# A nanobody against a DUF302 helical surface

A phenylalanine sits on one of the target's helices, with a proline, a glutamate and several arginines nearby. This mixed oily and charged surface belongs to a DUF302 domain-containing protein from Rhodocyclales, and the binder was a 112-residue nanobody. Every structure and binding effect here was computed, and none was observed experimentally.

Target sequence: MAGTGTRAADDIVVRELHPLAYADARAALLDAFVDEGLAPPAVSPFGDMLVRTAPDLGHRADFYGEAEIFSFCSAQVSGRMIAEDVRNIALCPMTVALYTLPSQPRTVFLATRPPALKSPAGEFARALLRRITGRTADNAGLTQ

Starting nanobody: EVQLVESGGGLVQAGGSLRLSCVASGITLDADGVAWYRQPPGNERDWVATIVDGEPVYADSVKGRFTVSRDNAKNTLYLQMNSLEPEDTATYYCWDIDRKIWGQGTLVTVSS

In silico complex, binder last:
Amino acid sequence: MAGTGTRAADDIVVRELHPLAYADARAALLDAFVDEGLAPPAVSPFGDMLVRTAPDLGHRADFYGEAEIFSFCSAQVSGRMIAEDVRNIALCPMTVALYTLPSQPRTVFLATRPPALKSPAGEFARALLRRITGRTADNAGLTQ
Amino acid sequence: EVQLVESGGGLVQAGGSLRLSCVASGITLDADGVAWYRQPPGNERDWVATIVDGEPVYADSVKGRFTVSRDNAKNTLYLQMNSLEPEDTATYYCWDIDRKIWGQGTLVTVSS
């Protein structure tokens, strides 16, 4: 199967898309948000931030080729989570991290941290994240 | 007017089975529209099961013993409860997740 893999031994889920250019993955991901009827995500240019801060903080700058974090809310899923427990506002932007590794420039990684809630809203949130990453693979032409 | 009506509760011995029904009126049940909850005597309501993207999901305490199914023609959600334990004694409710409507509940009593 071209292009996908999952790392699941903890709360981080990673899907691999290959062969794919980062720009094409990025467009496919943005289309997945539209496909789900979600407002455009807020985008944090994480890779650029690492490059800017590496000299002052003494860390490597070359962890990623490209890296961005996409933050979003679903009114429906967030509403369900808050209705269960108002403290769940702390889970309320969910994120998708999109990145490449310098050694694998034609592999794009999608990483999420699904909420660990053992509840109906938790299941809906996990399902939404699975749909977004699955639609991204579909939109990139990498499934079936 | 939107209503959810549970039925099928009763007294059953440990190890037994019951099938609960939740009939919706005034709306058509969606694949992801209704959840089962239960309220043990003297306790808060606990989630039991729901359908997400057409797939049933369950609370850990009931996995393997309870099965959710639905009959779209009858606008009905079912909860098949097998291998019942005294800890399953509760009033069982169906809940329309987005409309925030509870049914009146059906009592299940599991005797040892």
């Amino acid at each position: 199967m071209a292009g996908t893999g999952t790392r699941a031994a903890d709360d981080i889920v990673v899907r691999e898309l290959h062969p794919l250019a980062y720009a094409d993955a990025r467009a496919a991901l943005l289309d997945a948000f539209v496909d789900e009827g979600l407002a455009p995500p807020a985008v944090s240019p994480f890779g650029d931030m690492l490059v800017r801060t590496a000299p002052d903080l003494g860390h490597r700058a070359d962890f990623y080729g490209e890296a961005e974090i996409f933050s979003f809310c679903s009114a429906q899923v967030s509403g369900r989570m808050i209705a269960e427990d108002v403290r769940n506002i702390a889970l309320c932007p969910m994120t998708v991290a999109l990145y490449t590794l310098p050694s694998q420039p034609r592999t794009v990684f999608l990483a999420t941290r699904p909420p660990a809630l053992k509840s109906p809203a938790g299941e809906f949130a996990r399902a939404l994240l699975r749909r977004i990453t699955g639609r991204t693979a579909d939109n990139a032409g990498l499934t079936q | 007017e939107v209503q959810l009506v549970e039925s099928g509760g009763g007294l059953v011995q440990a190890g037994g089975s019951l099938r609960l029904s939740c009939v919706a009126s005034g709306i058509t049940l969606d694949a992801d529209g209704v959840a089962w909850y239960r309220q043990p005597p003297g306790n808060e309501r606990d989630w039991v099961a729901t359908i997400v993207d057409g797939e049933p999901v369950y609370a850990d305490s009931v996995k393997g013993r309870f099965t959710v199914s639905r009959d779209n023609a009858k606008n009905t959600l079912y909860l098949q409860m097998n291998s019942l334990e005294p800890e399953d004694t509760a009033t069982y409710y169906c809940w329309d997740i987005d409309r925030k409507i509870w049914g009146q509940g059906t009592l299940v009593t599991v005797s040892s």

Numbering runs sequentially along each chain, without an antibody scheme. In the starting model, the binder's D32, V52 and I97 surrounded target F124, while its W47 and T50 covered target P120. Binder D53, D60 and D98 formed salt bridges with target R131, K118 and R80, respectively. Each step mutated the incumbent, the best design so far.

## Step 1: D53→E/V57→F

D53→E/V57→F was a large predicted loss for binding. In CDR2, D53 had paired with target R131, and V57 had rested against target E123. Both side chains grew, but the variant could not be placed reliably, leaving the cause unresolved.

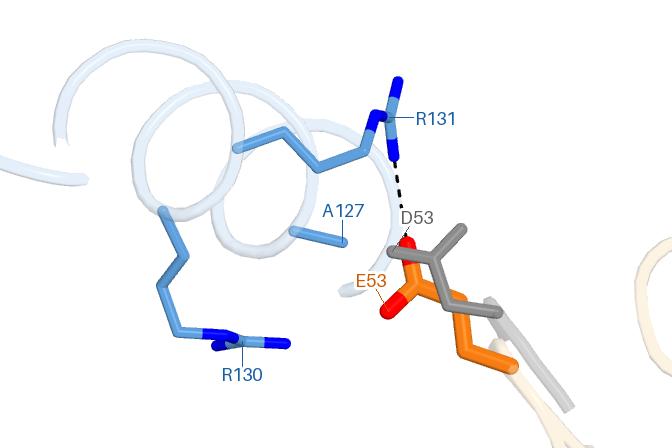
D53→E near target A127, R130 and R131, with the old side chain gray, the new one orange and target residues blue. Throughout, dashed lines are the polar contacts of just the one model drawn; the text goes by what most predictions agree on, which may be fewer bonds.

## Step 2: I97→F

The I97→F form was predicted to grip the target more tightly and became the incumbent. At this CDR3 position, isoleucine had touched target R80 and F124, whereas phenylalanine met P120 and F124. An aromatic ring plausibly suited those two nonpolar rings, enough to offset lost contacts from binder D32 to F124, W47 to K118 and T50 to P120.

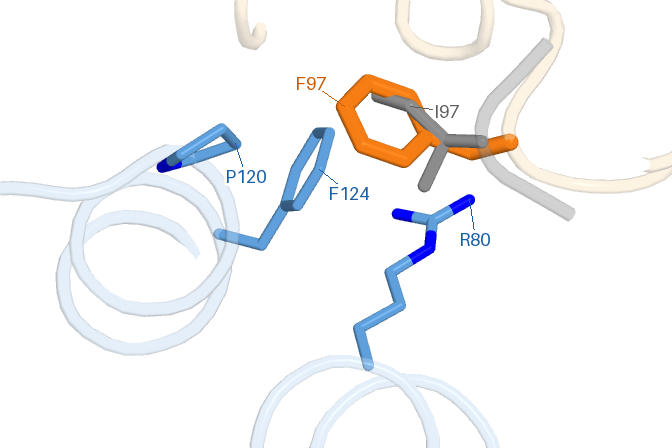
I97→F with target R80, P120 and F124.

## Step 3: V57→A/F97→V

As a result of V57→A/F97→V, predicted affinity fell steeply. Both mutations trimmed nonpolar surface, one beside target E123 and the other over P120 and F124. Poorer filling was a possible cause, though no dependable complex emerged to show it.

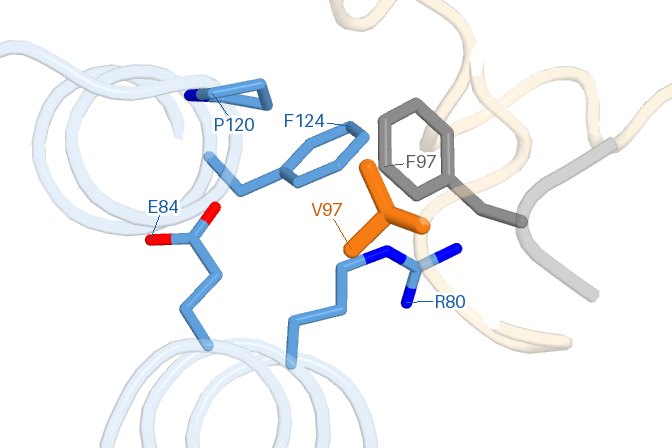
F97→V with target R80, E84, P120 and F124.

## Step 4: V52→S/D53→K

The V52→S/D53→K variant was dropped, with far weaker predicted binding. In CDR2, V52 had lain against target E123 and F124. Serine offered less nonpolar surface there, while lysine put a positive charge where D53 had attracted R131. With no settled binding mode, either could have been responsible.

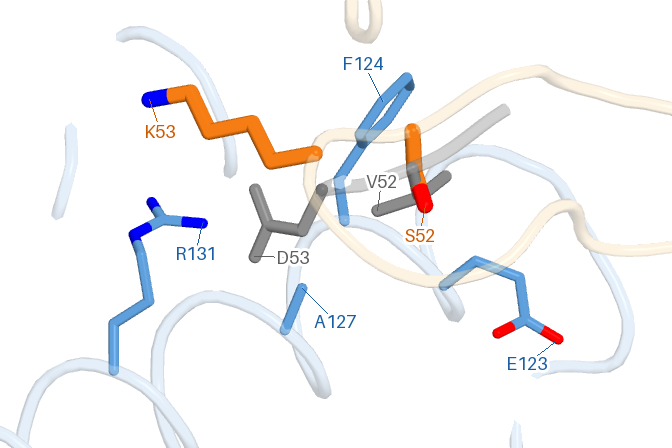
V52→S/D53→K laid onto the earlier design's pose, with target E123, F124, A127 and R131.

## Step 5: D98→W

D98→W was a heavy loss for modelled binding. It replaced the CDR3 carboxylate paired with target R80 by a bulky, neutral ring. The variant had no credible pose, consistent with a need for that salt bridge, a lack of room, or both.

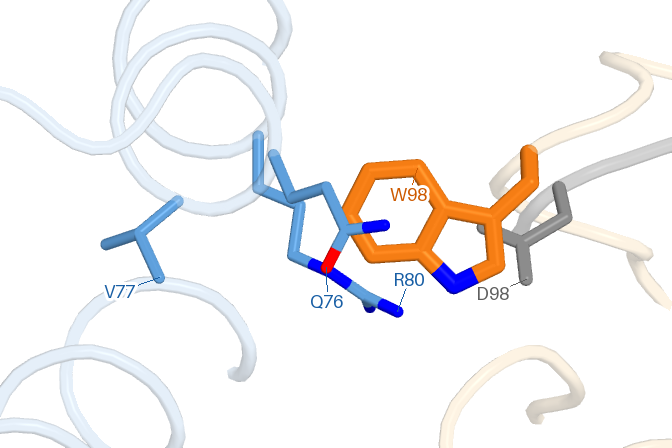
D98→W with target Q76, V77 and R80.

## Step 6: D32→W/F97→D

The D32→W/F97→D form was expected to hold the target far less tightly. D32 in CDR1 had only grazed target R80 and F124, while F97 had covered P120 and F124. A carboxylate seemed ill suited to that oily patch, but the placement was uncertain and tryptophan's share unknown.

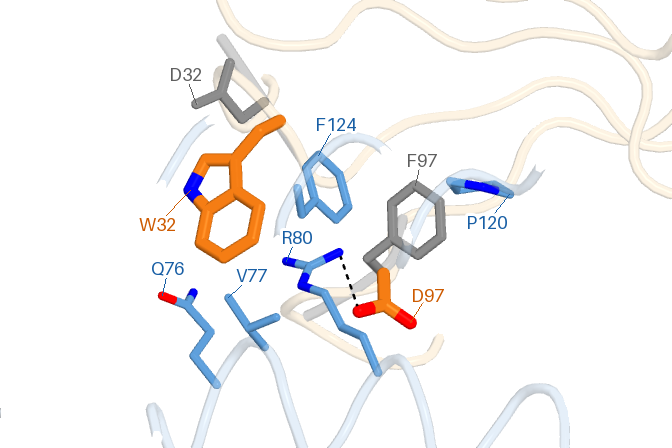
D32→W/F97→D with target Q76, V77, R80, P120 and F124.

## Step 7: D53→Q/F97→M

With D53→Q/F97→M, computed affinity decreased. Glutamine kept a hydrogen bond to target R131 but gave up the salt bridge. Methionine spread across target R80, P120, A121 and F124, and binder D32 and Y37 gained contact with F124 and P120, respectively. The lost charge pair may have outweighed this wider packing, although neither mutation was tested alone.

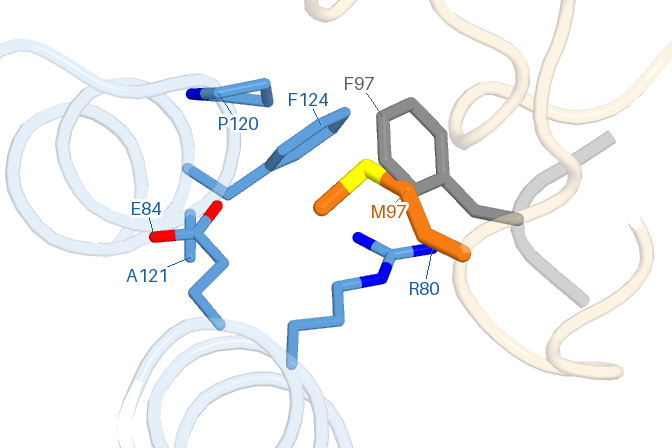
F97→M with target R80, E84, P120, A121 and F124.

## Step 8: G33→P

The G33→P variant was a keeper, predicted to bind better, and joined F97 in the incumbent. Glycine in CDR1 had made no lasting contact, whereas proline leaned on target F124. Proline rings pair well with aromatic faces, and a stiffer loop may also have helped.

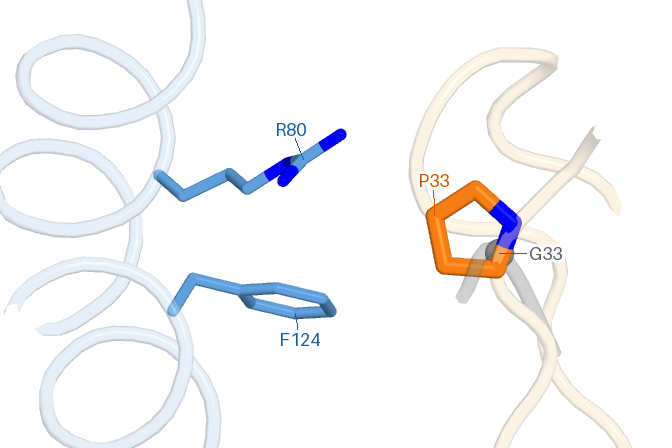
G33→P with target R80 and F124.

## Step 9: P33→Q

P33→Q was roughly binding-neutral in the model, so proline stayed. Glutamine preserved the contact with target F124 and hydrogen-bonded to R80, which binder F97 now touched too. The tie suggested that reaching F124 mattered more than proline's particular shape, with the additions bringing no net gain.

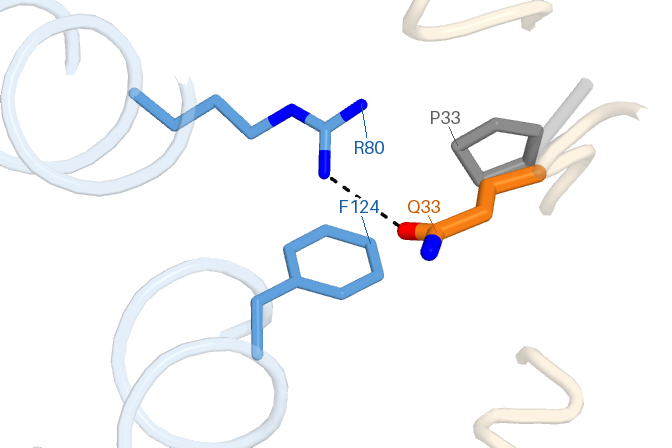
P33→Q with target R80 and F124.

## Step 10: F97→S

The F97→S form had a much weaker predicted grip. A small polar side chain replaced the ring covering target P120 and F124, and no convincing pose remained. This single change pointed to a need for nonpolar bulk at binder position 97.

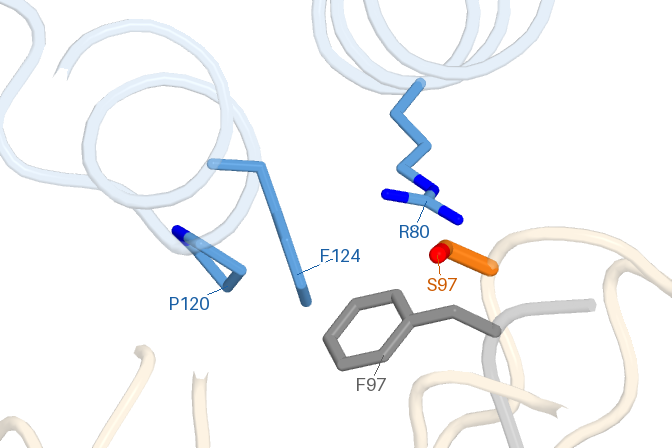
F97→S with target R80, P120 and F124.

## Step 11: V57→P

As a result of V57→P, expected affinity dropped sharply. Valine had lain against target E123, and the variant could not be positioned with confidence. Proline removes a backbone hydrogen-bond donor and restricts the chain, so it may have distorted the end of CDR2.

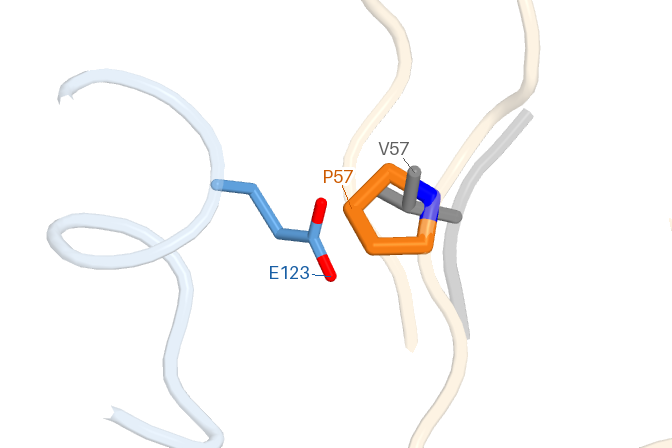
V57→P laid onto the earlier design's pose, with target E123.

## Step 12: D53→E

The D53→E variant was discarded, as it was predicted to bind far worse. Glutamate still lay against target R131 and formed the salt bridge, so the contacts did not explain the loss. Its extra length or flexibility might have been costly. This mutation alone could have accounted for step 1.

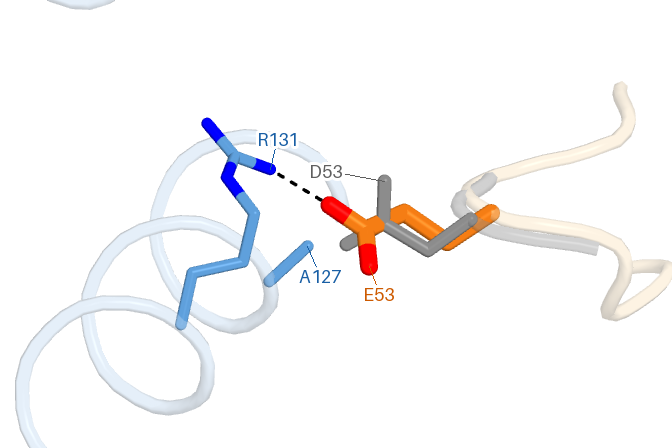
D53→E with target A127 and R131.

## Step 13: V57→F/D98→K

V57→F/D98→K was a major computed loss for binding. It put a ring where valine had met target E123 and reversed the charge facing target R80. Repulsion from R80 would fit step 5, but there was no trustworthy complex and the two effects could not be separated.

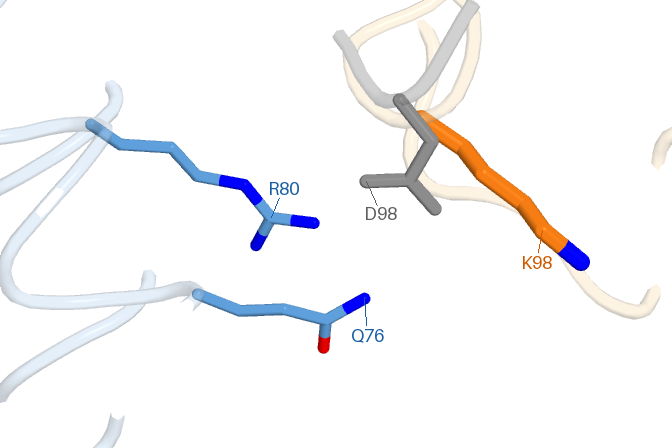
D98→K laid onto the earlier design's pose, with target Q76 and R80.

## Step 14: P33→L/V57→P

The P33→L/V57→P form was modelled as gripping far less tightly, with no well-defined pose. The original residues had touched target F124 and E123, respectively. Since V57→P had been very damaging alone, this said little about leucine at binder position 33.

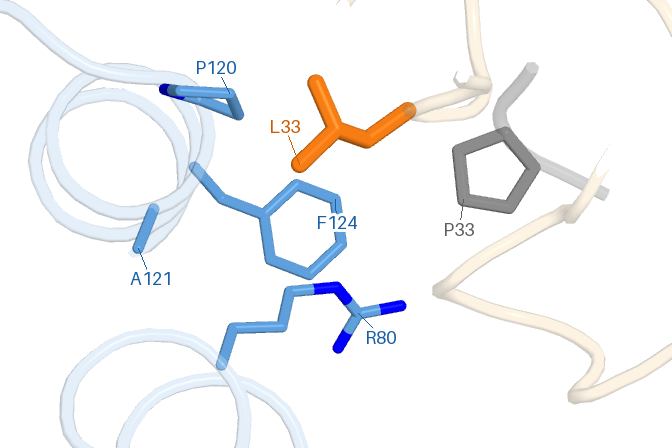
P33→L with target R80, P120, A121 and F124.

## Step 15: P33→S/F97→I

Following P33→S/F97→I, predicted affinity fell greatly. Serine lost target F124 and merely brushed R80, while isoleucine touched R80 and F124 but missed P120. Together they undid the contacts gained in steps 2 and 8, which probably explained the decline.

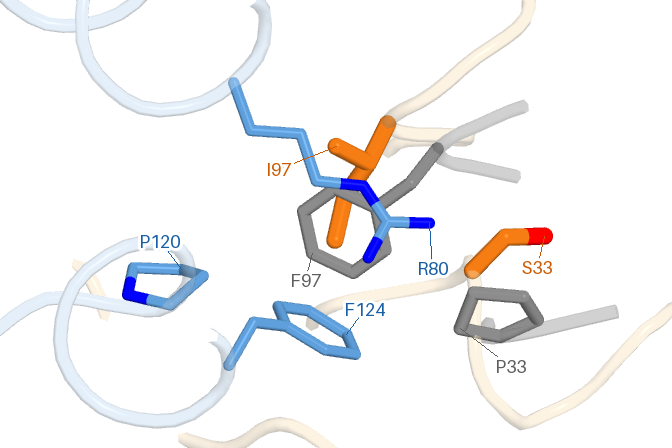
P33→S/F97→I with target R80, P120 and F124.

## Step 16: V52→R/V57→H

The V52→R/V57→H variant was set aside, with much poorer expected binding. Larger polar residues replaced the valines that had met target E123 and, in V52's case, F124. Arginine may have crowded that spot, but without a reliable model neither mutation could be blamed individually.

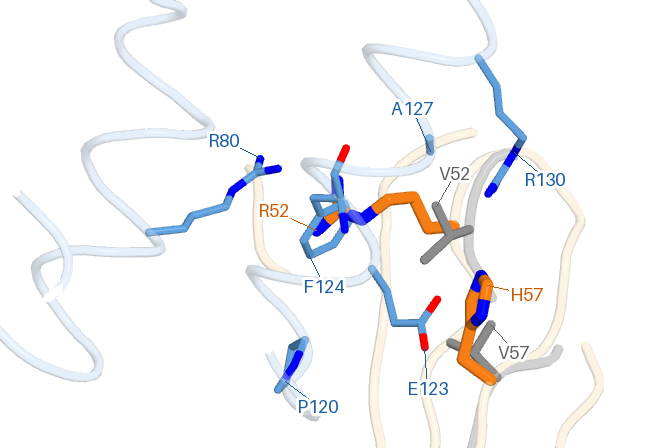
V52→R/V57→H laid onto the earlier design's pose, with target R80, P120, E123, F124, A127 and R130.

## Step 17: V57→K/F97→L

V57→K/F97→L was a predicted gain for binding, and both mutations entered the incumbent. Leucine kept target P120 and F124 and added R80. Binder A35 and Y37 came against P120, and W47 regained K118, suggesting a closer fit. Lysine stayed against target E123, without an evident salt bridge and near the like charge of R130. Neither mutation could be credited alone.

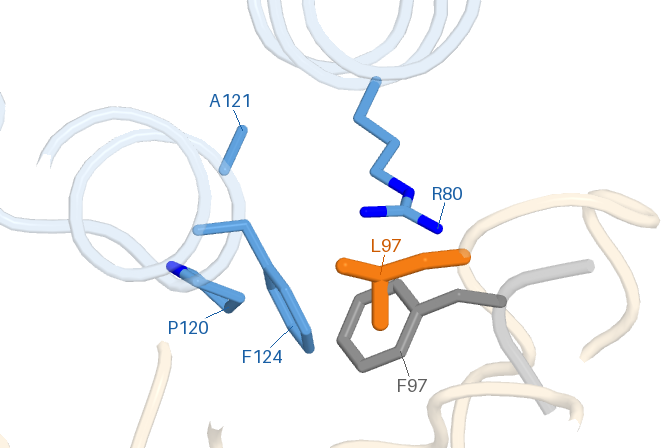
F97→L with target R80, P120, A121 and F124.

## Step 18: T50→N

The T50→N form was predicted to grip far more weakly. T50 in CDR2 had rested on target P120, and the variant found no clear placement. Exchanging a compact, methyl-bearing side chain for an amide probably suited that nonpolar ring poorly.

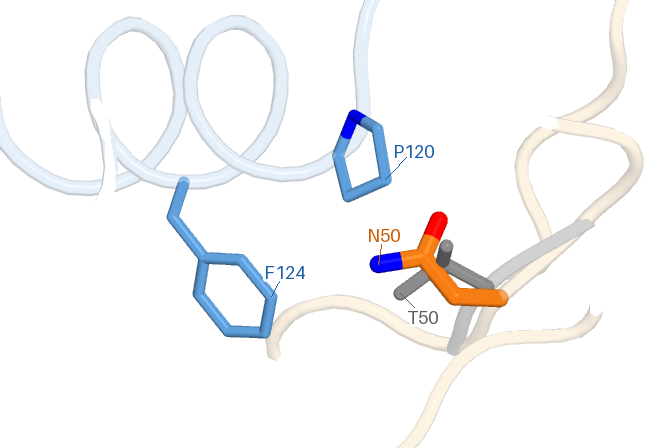
T50→N laid onto the earlier design's pose, with target P120 and F124.

## The resulting design

The best design came from step 17 and carried G33→P, V57→K and I97→L. It was predicted to bind far better than the start, with moderate confidence in its interface.

Final nanobody: EVQLVESGGGLVQAGGSLRLSCVASGITLDADPVAWYRQPPGNERDWVATIVDGEPKYADSVKGRFTVSRDNAKNTLYLQMNSLEPEDTATYYCWDLDRKIWGQGTLVTVSS

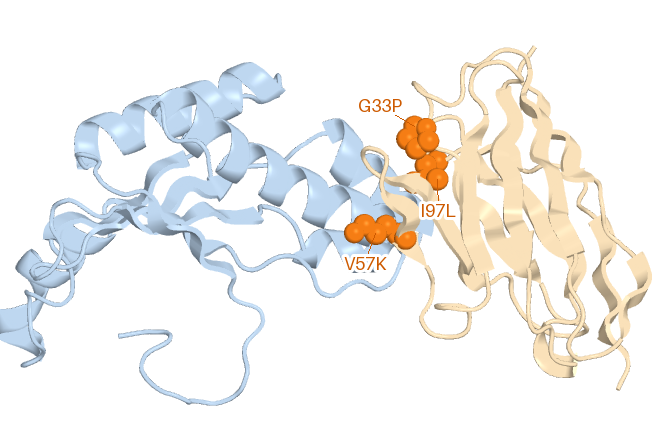
The whole final complex, with the target pale blue, the binder pale orange and side chains that differ from the start as orange spheres.

## What the predictions favored

The predictions favored close, mostly nonpolar coverage of target P120 and F124. Binder position 97 did best with leucine or phenylalanine, which reached both, and position 33 with proline or glutamine against F124. V52 also met F124, while A35, Y37, W47 and T50 enclosed P120.

Around this core, the models favored binder aspartates at 53, facing target R131, and 98, facing R80. D60 paired with target K118 but was never varied. Position 57, beside target E123, accepted valine or, in combination with L97, lysine.

The clearest things to avoid were serine at 97, asparagine at 50, proline at 57, tryptophan at 98 and even the conservative glutamate at 53. Charge reversals facing the arginines and polar replacements of V52 also fared badly in the models, though only as parts of double mutations.